The starting design is an antibody Fv modelled against the pyrimidine/purine nucleoside phosphorylase of Sulfurovum sp., with its long CDR-H3 loop lying along one of the target's strands.

Target: MKQFENVNVELEGNSYFDGAVTSRTVNFPDGSRKTLGFMLPGEYEFGTAAAELMEITSGELDVKLPGSDEWLSIKGGESFNVPADSKFQVKVKRVTDYCCSYL

Starting design: VH: QVQLVESGGGVVRPGRSLRLSCAASGFTFSFRYMNWVRQAPGKGLEWVAYINNFGSKKYYRDSVKGRFTISRDDSKNTLYLQMNSLRTEDTAVYYCARLHQMLYDDEIFFDRMDVWGLGTTVTVSS VL: DIVMTQSPLSLSVTPGEPASISCRSSQSLLTGKGLSLLDWYLQKPGHSPQLLIYLASERDSGVPDRFSGSGSGTEYTLKISRVEAEDVGVYYCMQTLQIPFTFGQGTKLEIK

Structure prediction before any mutation:
Amino acid sequence: MKQFENVNVELEGNSYFDGAVTSRTVNFPDGSRKTLGFMLPGEYEFGTAAAELMEITSGELDVKLPGSDEWLSIKGGESFNVPADSKFQVKVKRVTDYCCSYL
Amino acid sequence: QVQLVESGGGVVRPGRSLRLSCAASGFTFSFRYMNWVRQAPGKGLEWVAYINNFGSKKYYRDSVKGRFTISRDDSKNTLYLQMNSLRTEDTAVYYCARLHQMLYDDEIFFDRMDVWGLGTTVTVSS
Amino acid sequence: DIVMTQSPLSLSVTPGEPASISCRSSQSLLTGKGLSLLDWYLQKPGHSPQLLIYLASERDSGVPDRFSGSGSGTEYTLKISRVEAEDVGVYYCMQTLQIPFTFGQGTKLEIK
């Protein structure tokens, strides 16, 4: 079972789409950060400032990445990259647990 | 095929009530925010109300607040507008429209109404 | 309430020629994240409105590339590089920055 050790977790979490998407910031000793959260079943559009690595711990979604017309199926244990300064869409099929790394 | 179809319009006298329905198909209705937008004869578009996907937050333009109620029944894929105490200035074609949100960075924005219904006509006259 | 003012209110264009419609808001529509919350809609005669442009410059799926949007802050422009017969109708700008959402008065585009 994977875990983060020796990190600072921000006590106040974030809630988006009236609670359907959540995040919680985890700060690492090297100054980097990640967010952990859940997405309820739904359809969402996200925009990126920095490039992101989305790791799906559990659940299932379809993603449409920038520059593609195809929907990719992503399941627990899989991941995808999103370029900086872009937008992407997801269709979350069941409650999905994620970790987002800012690159 | 994504589609929104309104019904329930008609001709009524001032002070009466009507209930509009908007039947949704081709998308997962329970995931989406929804609007009502109206257009008086020969006039422009006017936003009326929206409802979030859970049905827990509802917002209205001031001129209809207290008289109109937006609601939804996700089991029937249907949006409603209950219109009470109708006035002649409520005469319009009423459209339902799907509202879109985007999470950019750490902030939520409403950014478009991407699907519109066919409209239903409400005429309030003595 | 944010007041949206379109100019011109009516436009008559020869087919194949360009058209330009402006929209001014009573306050900036630019967010702190650099997004401009301004849409353009077309209502063709006898039809319901349809989305053309969102976030000031993003074309909706299926919208021809002869339509383009630009602007920031309080000033926005919709351009049609070469007007076609199917472009006839009333064009509306709309802001989504704050409730109530508000539309411009509309610009009627006709063919000469």

Numbering runs sequentially along each chain, and binder residues are marked heavy or light. Heavy L103 and heavy D105 pair backbone to backbone with the target's E45 to G47 stretch, flanked by side-chain contacts from heavy M102 and heavy Y104. Heavy F31 covers target P41, G42 and E43, polar side chains surround target D18, and light E58 reaches target K87. All structures and effects here are computed, and none has been confirmed by experiment.

Heavy Y33G is expected to be a much weaker binder than the start. The tyrosine donates a hydrogen bond to target D18, and with glycine the antibody cannot be placed reliably. That bond may be only part of the cause, since glycine also loosens the backbone.

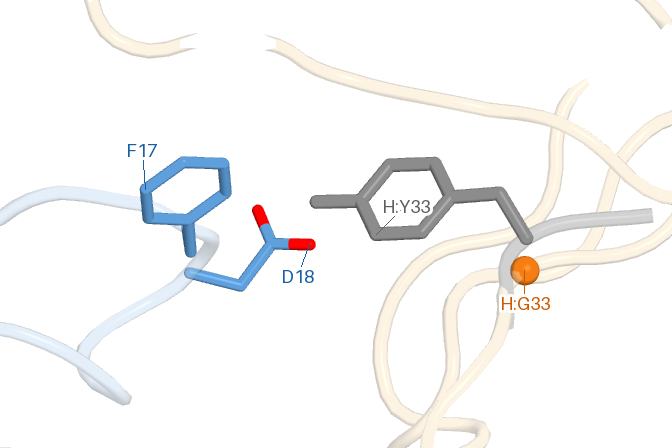
Heavy Y33G beside target F17 and D18, with the old side chain in gray, the new one in orange and target residues in blue. In every panel, a dashed line is a polar contact in that particular model; the discussion ignores those that don't recur across predictions.

Heavy S56N with light T31V/S36N leaves predicted binding about the same. None of these positions holds the target before or after, and contacts merely shift elsewhere. The start stays in place.

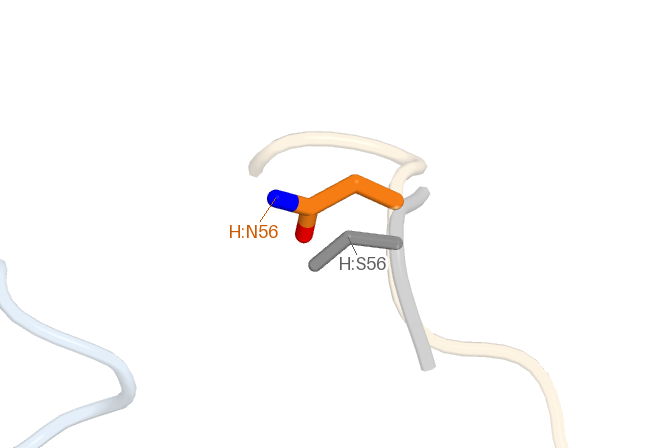
Heavy S56N, with no target residue near enough to draw.

A weaker binder is expected from heavy Y104L. Leucine still rests against target G47 and T48, but neighbouring heavy D105 loses its backbone bond to target G47. The broad aromatic ring may help keep the loop aligned with the strand.

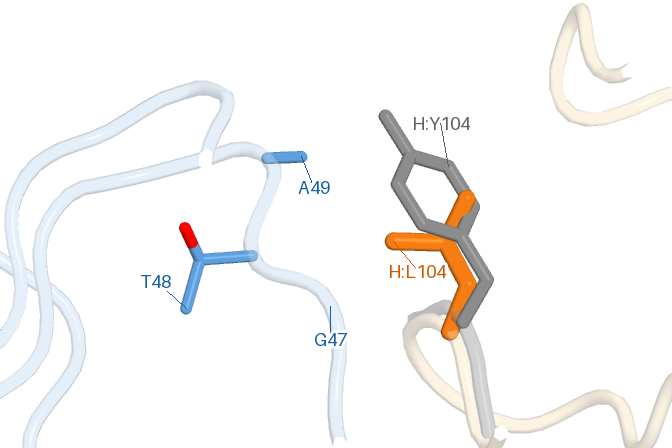
Heavy Y104L against target G47, T48 and A49.

Heavy D105Y is expected to bind about as well as the start and is not kept. It trades the backbone bond to target G47 for contact with target A49, apparently an even exchange.

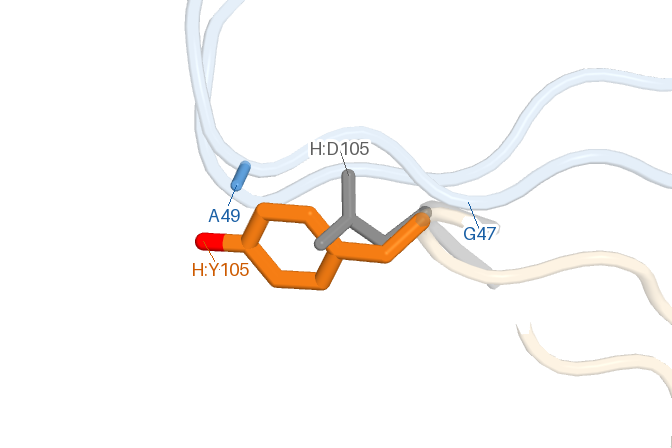
Heavy D105Y near target G47 and A49.

With heavy F31N/L103T/D105T, the candidate is expected to be a far weaker binder, and no dependable pose emerges. Small polar residues replace both the ring over target P41 to E43 and the leucine among target Y16, F17 and F46. Lost hydrophobic contact is a plausible cause, though no single replacement can be blamed.

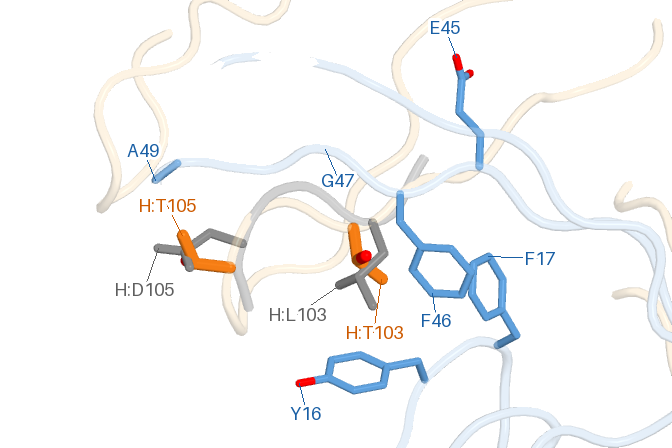
Heavy L103T/D105T with target Y16, F17 and E45 to G47.

Light E58D is expected to be a stronger binder and becomes the best design so far. Both acids form a salt bridge with target K87, so the contacts do not explain the gain. Perhaps the shorter aspartate gives up less freedom in making it.

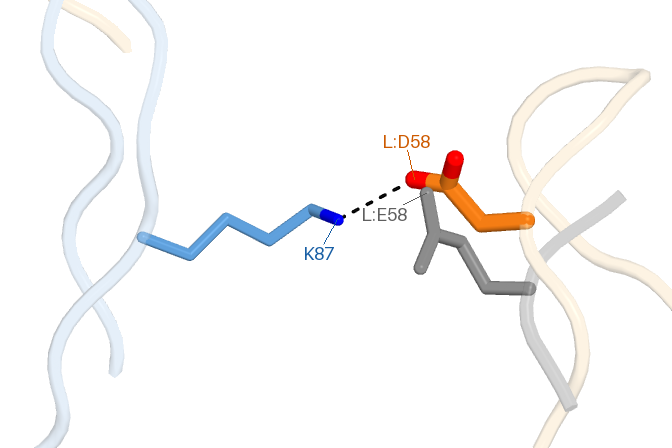
Light E58D facing target K87.

Adding heavy N52Y/L103E and light Y54Q gives what is expected to be a weaker binder. Target D18 loses its hydrogen bonds from heavy positions 52 and 33, though heavy S56 supplies another. Heavy E103 keeps the leucine's contacts but puts a charge among aromatic rings, which is probably costly. Light position 54 only grazes target K87 either way.

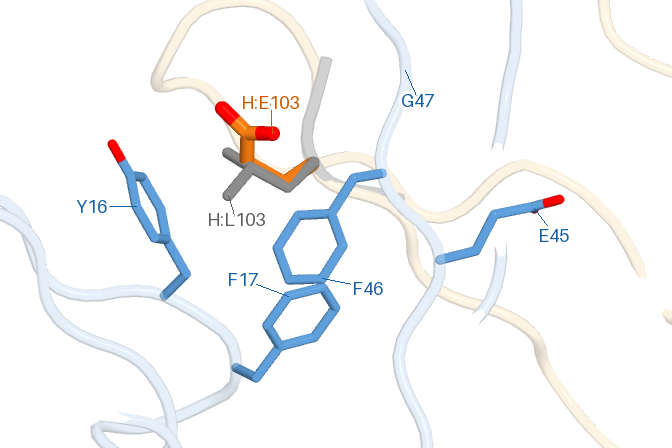
Heavy L103E among target Y16, F17 and F46.

Heavy R32Y/F54S/F109Y is expected to make a stronger binder, and all three replacements are carried forward. Heavy R32, salt-bridged to target E43 at the start, has no lasting contact in the light E58D design, whereas tyrosine hydrogen-bonds to that glutamate. Heavy S54 gives up the ring's contact with target D18 and A20, and heavy Y109 stays clear of the target. The new bond may help, but its share is not isolated.

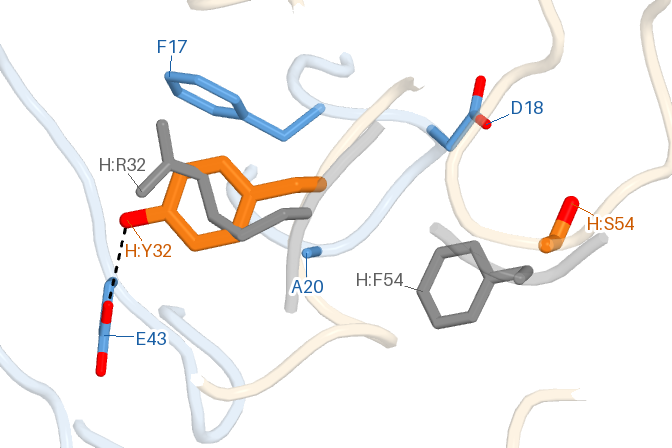
Heavy R32Y/F54S with target F17, D18, A20 and E43.

Predicted binding hardly moves with heavy Y32R/D105E/D106P, which is set aside. Heavy E105 leaves the backbone of target G47 and hydrogen-bonds to target N14, Y16 and S23, while heavy R32 drops the bond to target E43. Gains and losses seem to cancel.

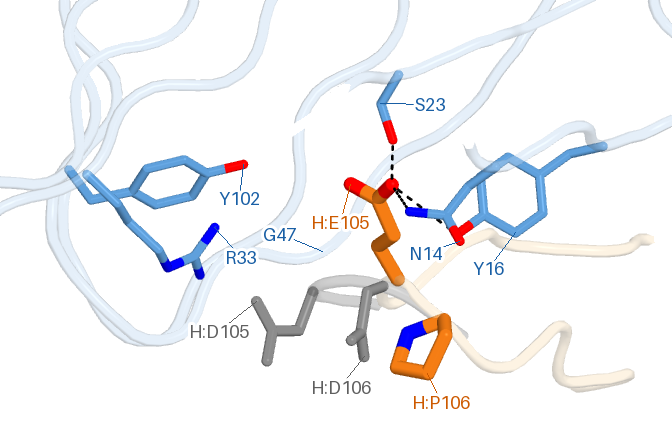
Heavy D105E/D106P near target N14, Y16, S23 and G47.

Heavy F31R/Y32H/H100R is expected to be a weaker binder. Heavy R31 finds hydrogen bonds to target Y44 and the backbone of target P41. However, heavy H32 touches target E43 without bonding to it, and heavy R100 only brushes target E45, to which the histidine was bonded. A positive charge near an acid does not guarantee a salt bridge.

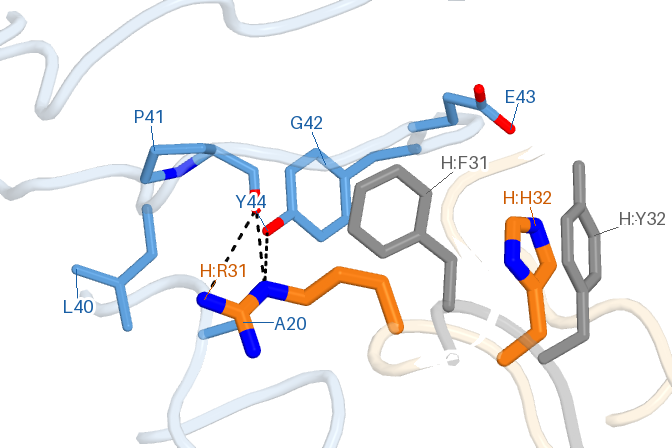
Heavy F31R/Y32H beside target A20 and L40 to Y44.

On its own, heavy M102S is expected to yield a much weaker binder. Methionine stretches across target E45, F46 and K87, while serine reaches only the glutamate. Its new hydrogen bond there apparently cannot make up for the surface a long nonpolar side chain buries.

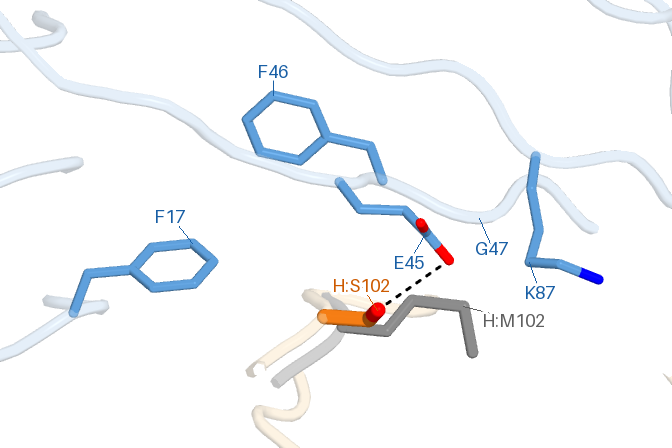
Heavy M102S with target E45, F46 and K87.

Heavy H100S makes little difference to expected binding and is not adopted here. Serine loses the histidine's hydrogen bond and close contact with target E45, which suggests that these contribute little.

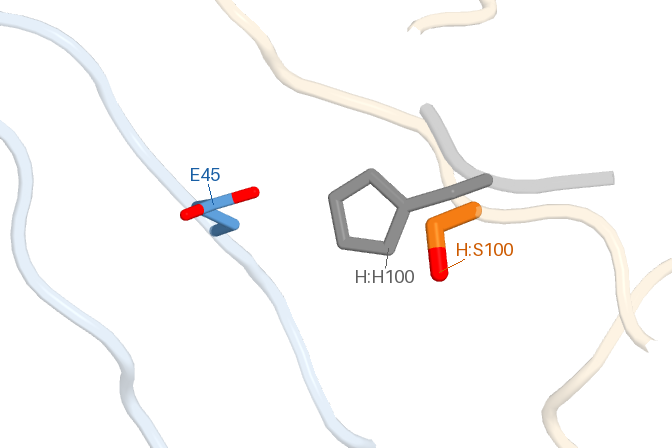
Heavy H100S next to target E45.

The candidate carrying heavy T28K/I108Y is expected to be a weaker binder. Heavy K28 leans on target E43, but heavy Y108 meets only target Y16, where isoleucine also reaches target F17. Heavy M102 slips off target F46 as well, so the larger ring may disturb the loop's seating.

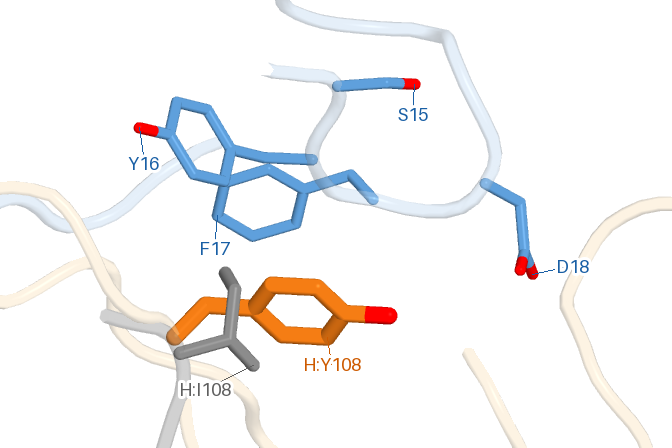
Heavy I108Y alongside target S15 to D18.

A far weaker binder is expected when heavy Y104N is paired with light Y54E. The asparagine keeps contact with target G47 but loses target T48. Light E54 forms a salt bridge with target K87 while light D58 loses its own, so the added acid seems only to displace an existing partner.

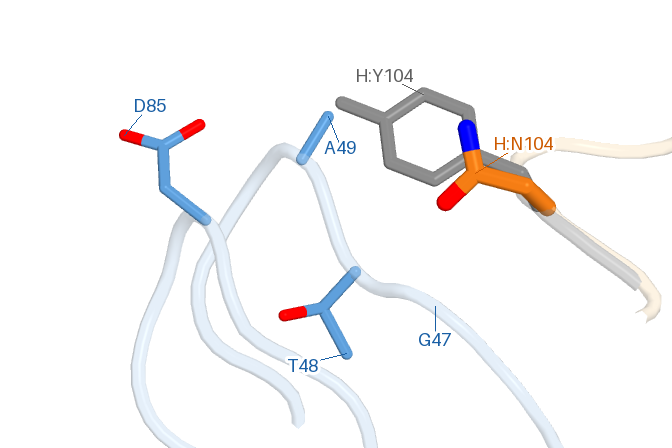
Heavy Y104N near target G47, T48, A49 and D85.

Heavy N53T/H100S is expected to be a slightly stronger binder, making it the best design so far. Heavy S100 again lets go of target E45. Heavy T53, like the asparagine, only skims target D18, but heavy Y33 now sits against that aspartate. Since the serine alone is neutral, the threonine may be helping indirectly.

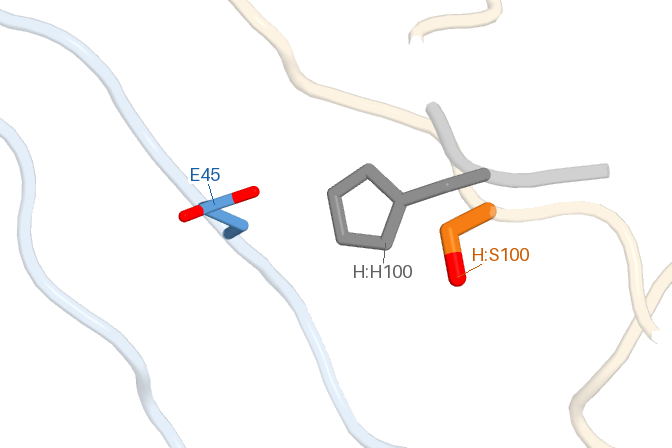
Heavy H100S and target E45 in the heavy N53T/H100S candidate.

Heavy Y33P/D105E/D106E comes out level in predicted binding and is not retained. Proline abandons target D18, while heavy E105 adds a bond to the backbone of target A49 and heavy E106 bonds to target Y16, S23 and Y102. These gains may offset the loss, or rigid proline may support heavy position 33 in a way glycine cannot.

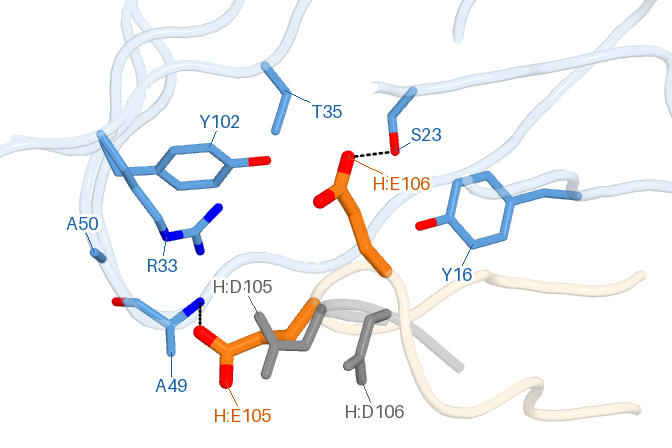
Heavy D105E/D106E with target Y16, S23, A49 and Y102.

With heavy F31A/Y33H, the expectation is a weaker binder. Alanine is too small to cover target P41 to E43, and histidine does not keep the tyrosine's hold on target D18. Heavy N52 and heavy D105 also lose hydrogen bonds, and new contacts from heavy T28 to target E43 appear insufficient.

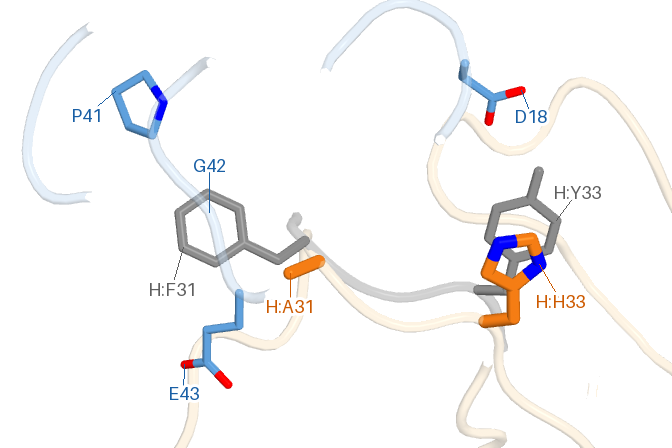
Heavy F31A/Y33H beside target D18 and P41 to E43.

Heavy F110A is expected to be a stronger binder and is carried forward. Neither side chain engages the target, so the effect is presumably indirect, with less bulk letting CDR-H3 settle differently. Heavy M102 gains target G47, heavy D105 meets target A49, and the backbone of heavy D106 bonds to target Y16, while some other loop contacts fade.

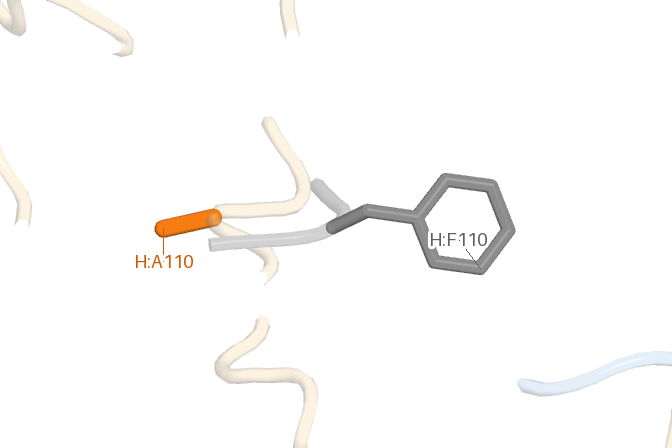
Heavy F110A, with the old binder overlaid on the new pose and no target residue within drawing range.

No clear change in binding is expected from heavy T28R/N52H/D106L, so it is left out. Target D18 loses hydrogen bonds from heavy positions 52 and 33 but gains one from heavy S56. Heavy L106 drops the bond to target Y102, yet keeps its backbone bond to target Y16 and lies against that residue. Heavy R28 stays peripheral.

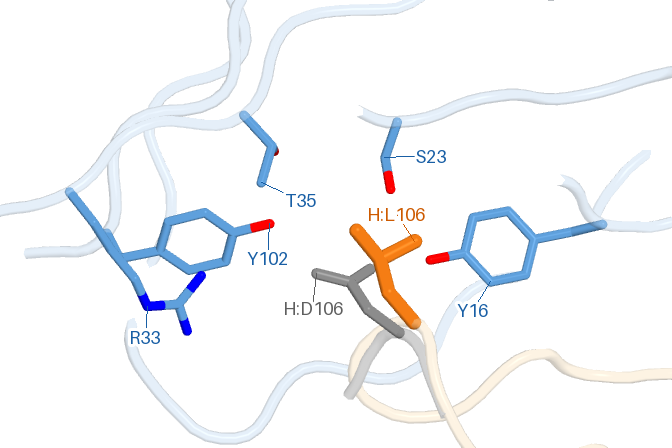
Heavy D106L near target Y16, S23 and Y102.

The best design overall combines heavy R32Y/N53T/F54S/H100S/F109Y/F110A with light E58D. It is expected to be a much stronger binder than the start, and its interface is predicted with confidence.

Final design: VH: QVQLVESGGGVVRPGRSLRLSCAASGFTFSFYYMNWVRQAPGKGLEWVAYINTSGSKKYYRDSVKGRFTISRDDSKNTLYLQMNSLRTEDTAVYYCARLSQMLYDDEIYADRMDVWGLGTTVTVSS VL: DIVMTQSPLSLSVTPGEPASISCRSSQSLLTGKGLSLLDWYLQKPGHSPQLLIYLASDRDSGVPDRFSGSGSGTEYTLKISRVEAEDVGVYYCMQTLQIPFTFGQGTKLEIK

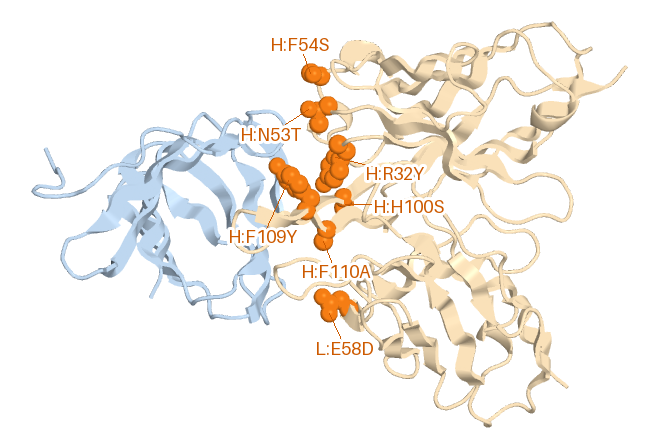
The whole final complex, with the target in pale blue, the binder in pale orange and side chains that differ from the start as orange spheres.

For this target, the predictions favor a CDR-H3 that pairs its backbone with target E45 and G47 and covers the nearby surface with sizeable, mostly nonpolar side chains. That means methionine at heavy 102, leucine at heavy 103 among the target's aromatic rings, and tyrosine at heavy 104. Around this core, they favor phenylalanine at heavy 31, tyrosine at heavy 32 for target E43, and hydrogen-bond donors at heavy 33 and 52 for target D18. Heavy K57, heavy R112 and a short acid at light 58 pair with the charges of target D18, E45 and K87, respectively.

Small residues suit heavy 100 and 110, and heavy 105 and 106 tolerate variety. The predictions argue most directly against glycine at heavy 33, serine at heavy 102 and loss of the ring at heavy 104. Combined replacements also suggest avoiding polar residues at heavy 103, loss of the ring at heavy 31, extra bulk at heavy 108 and a second acid competing for target K87.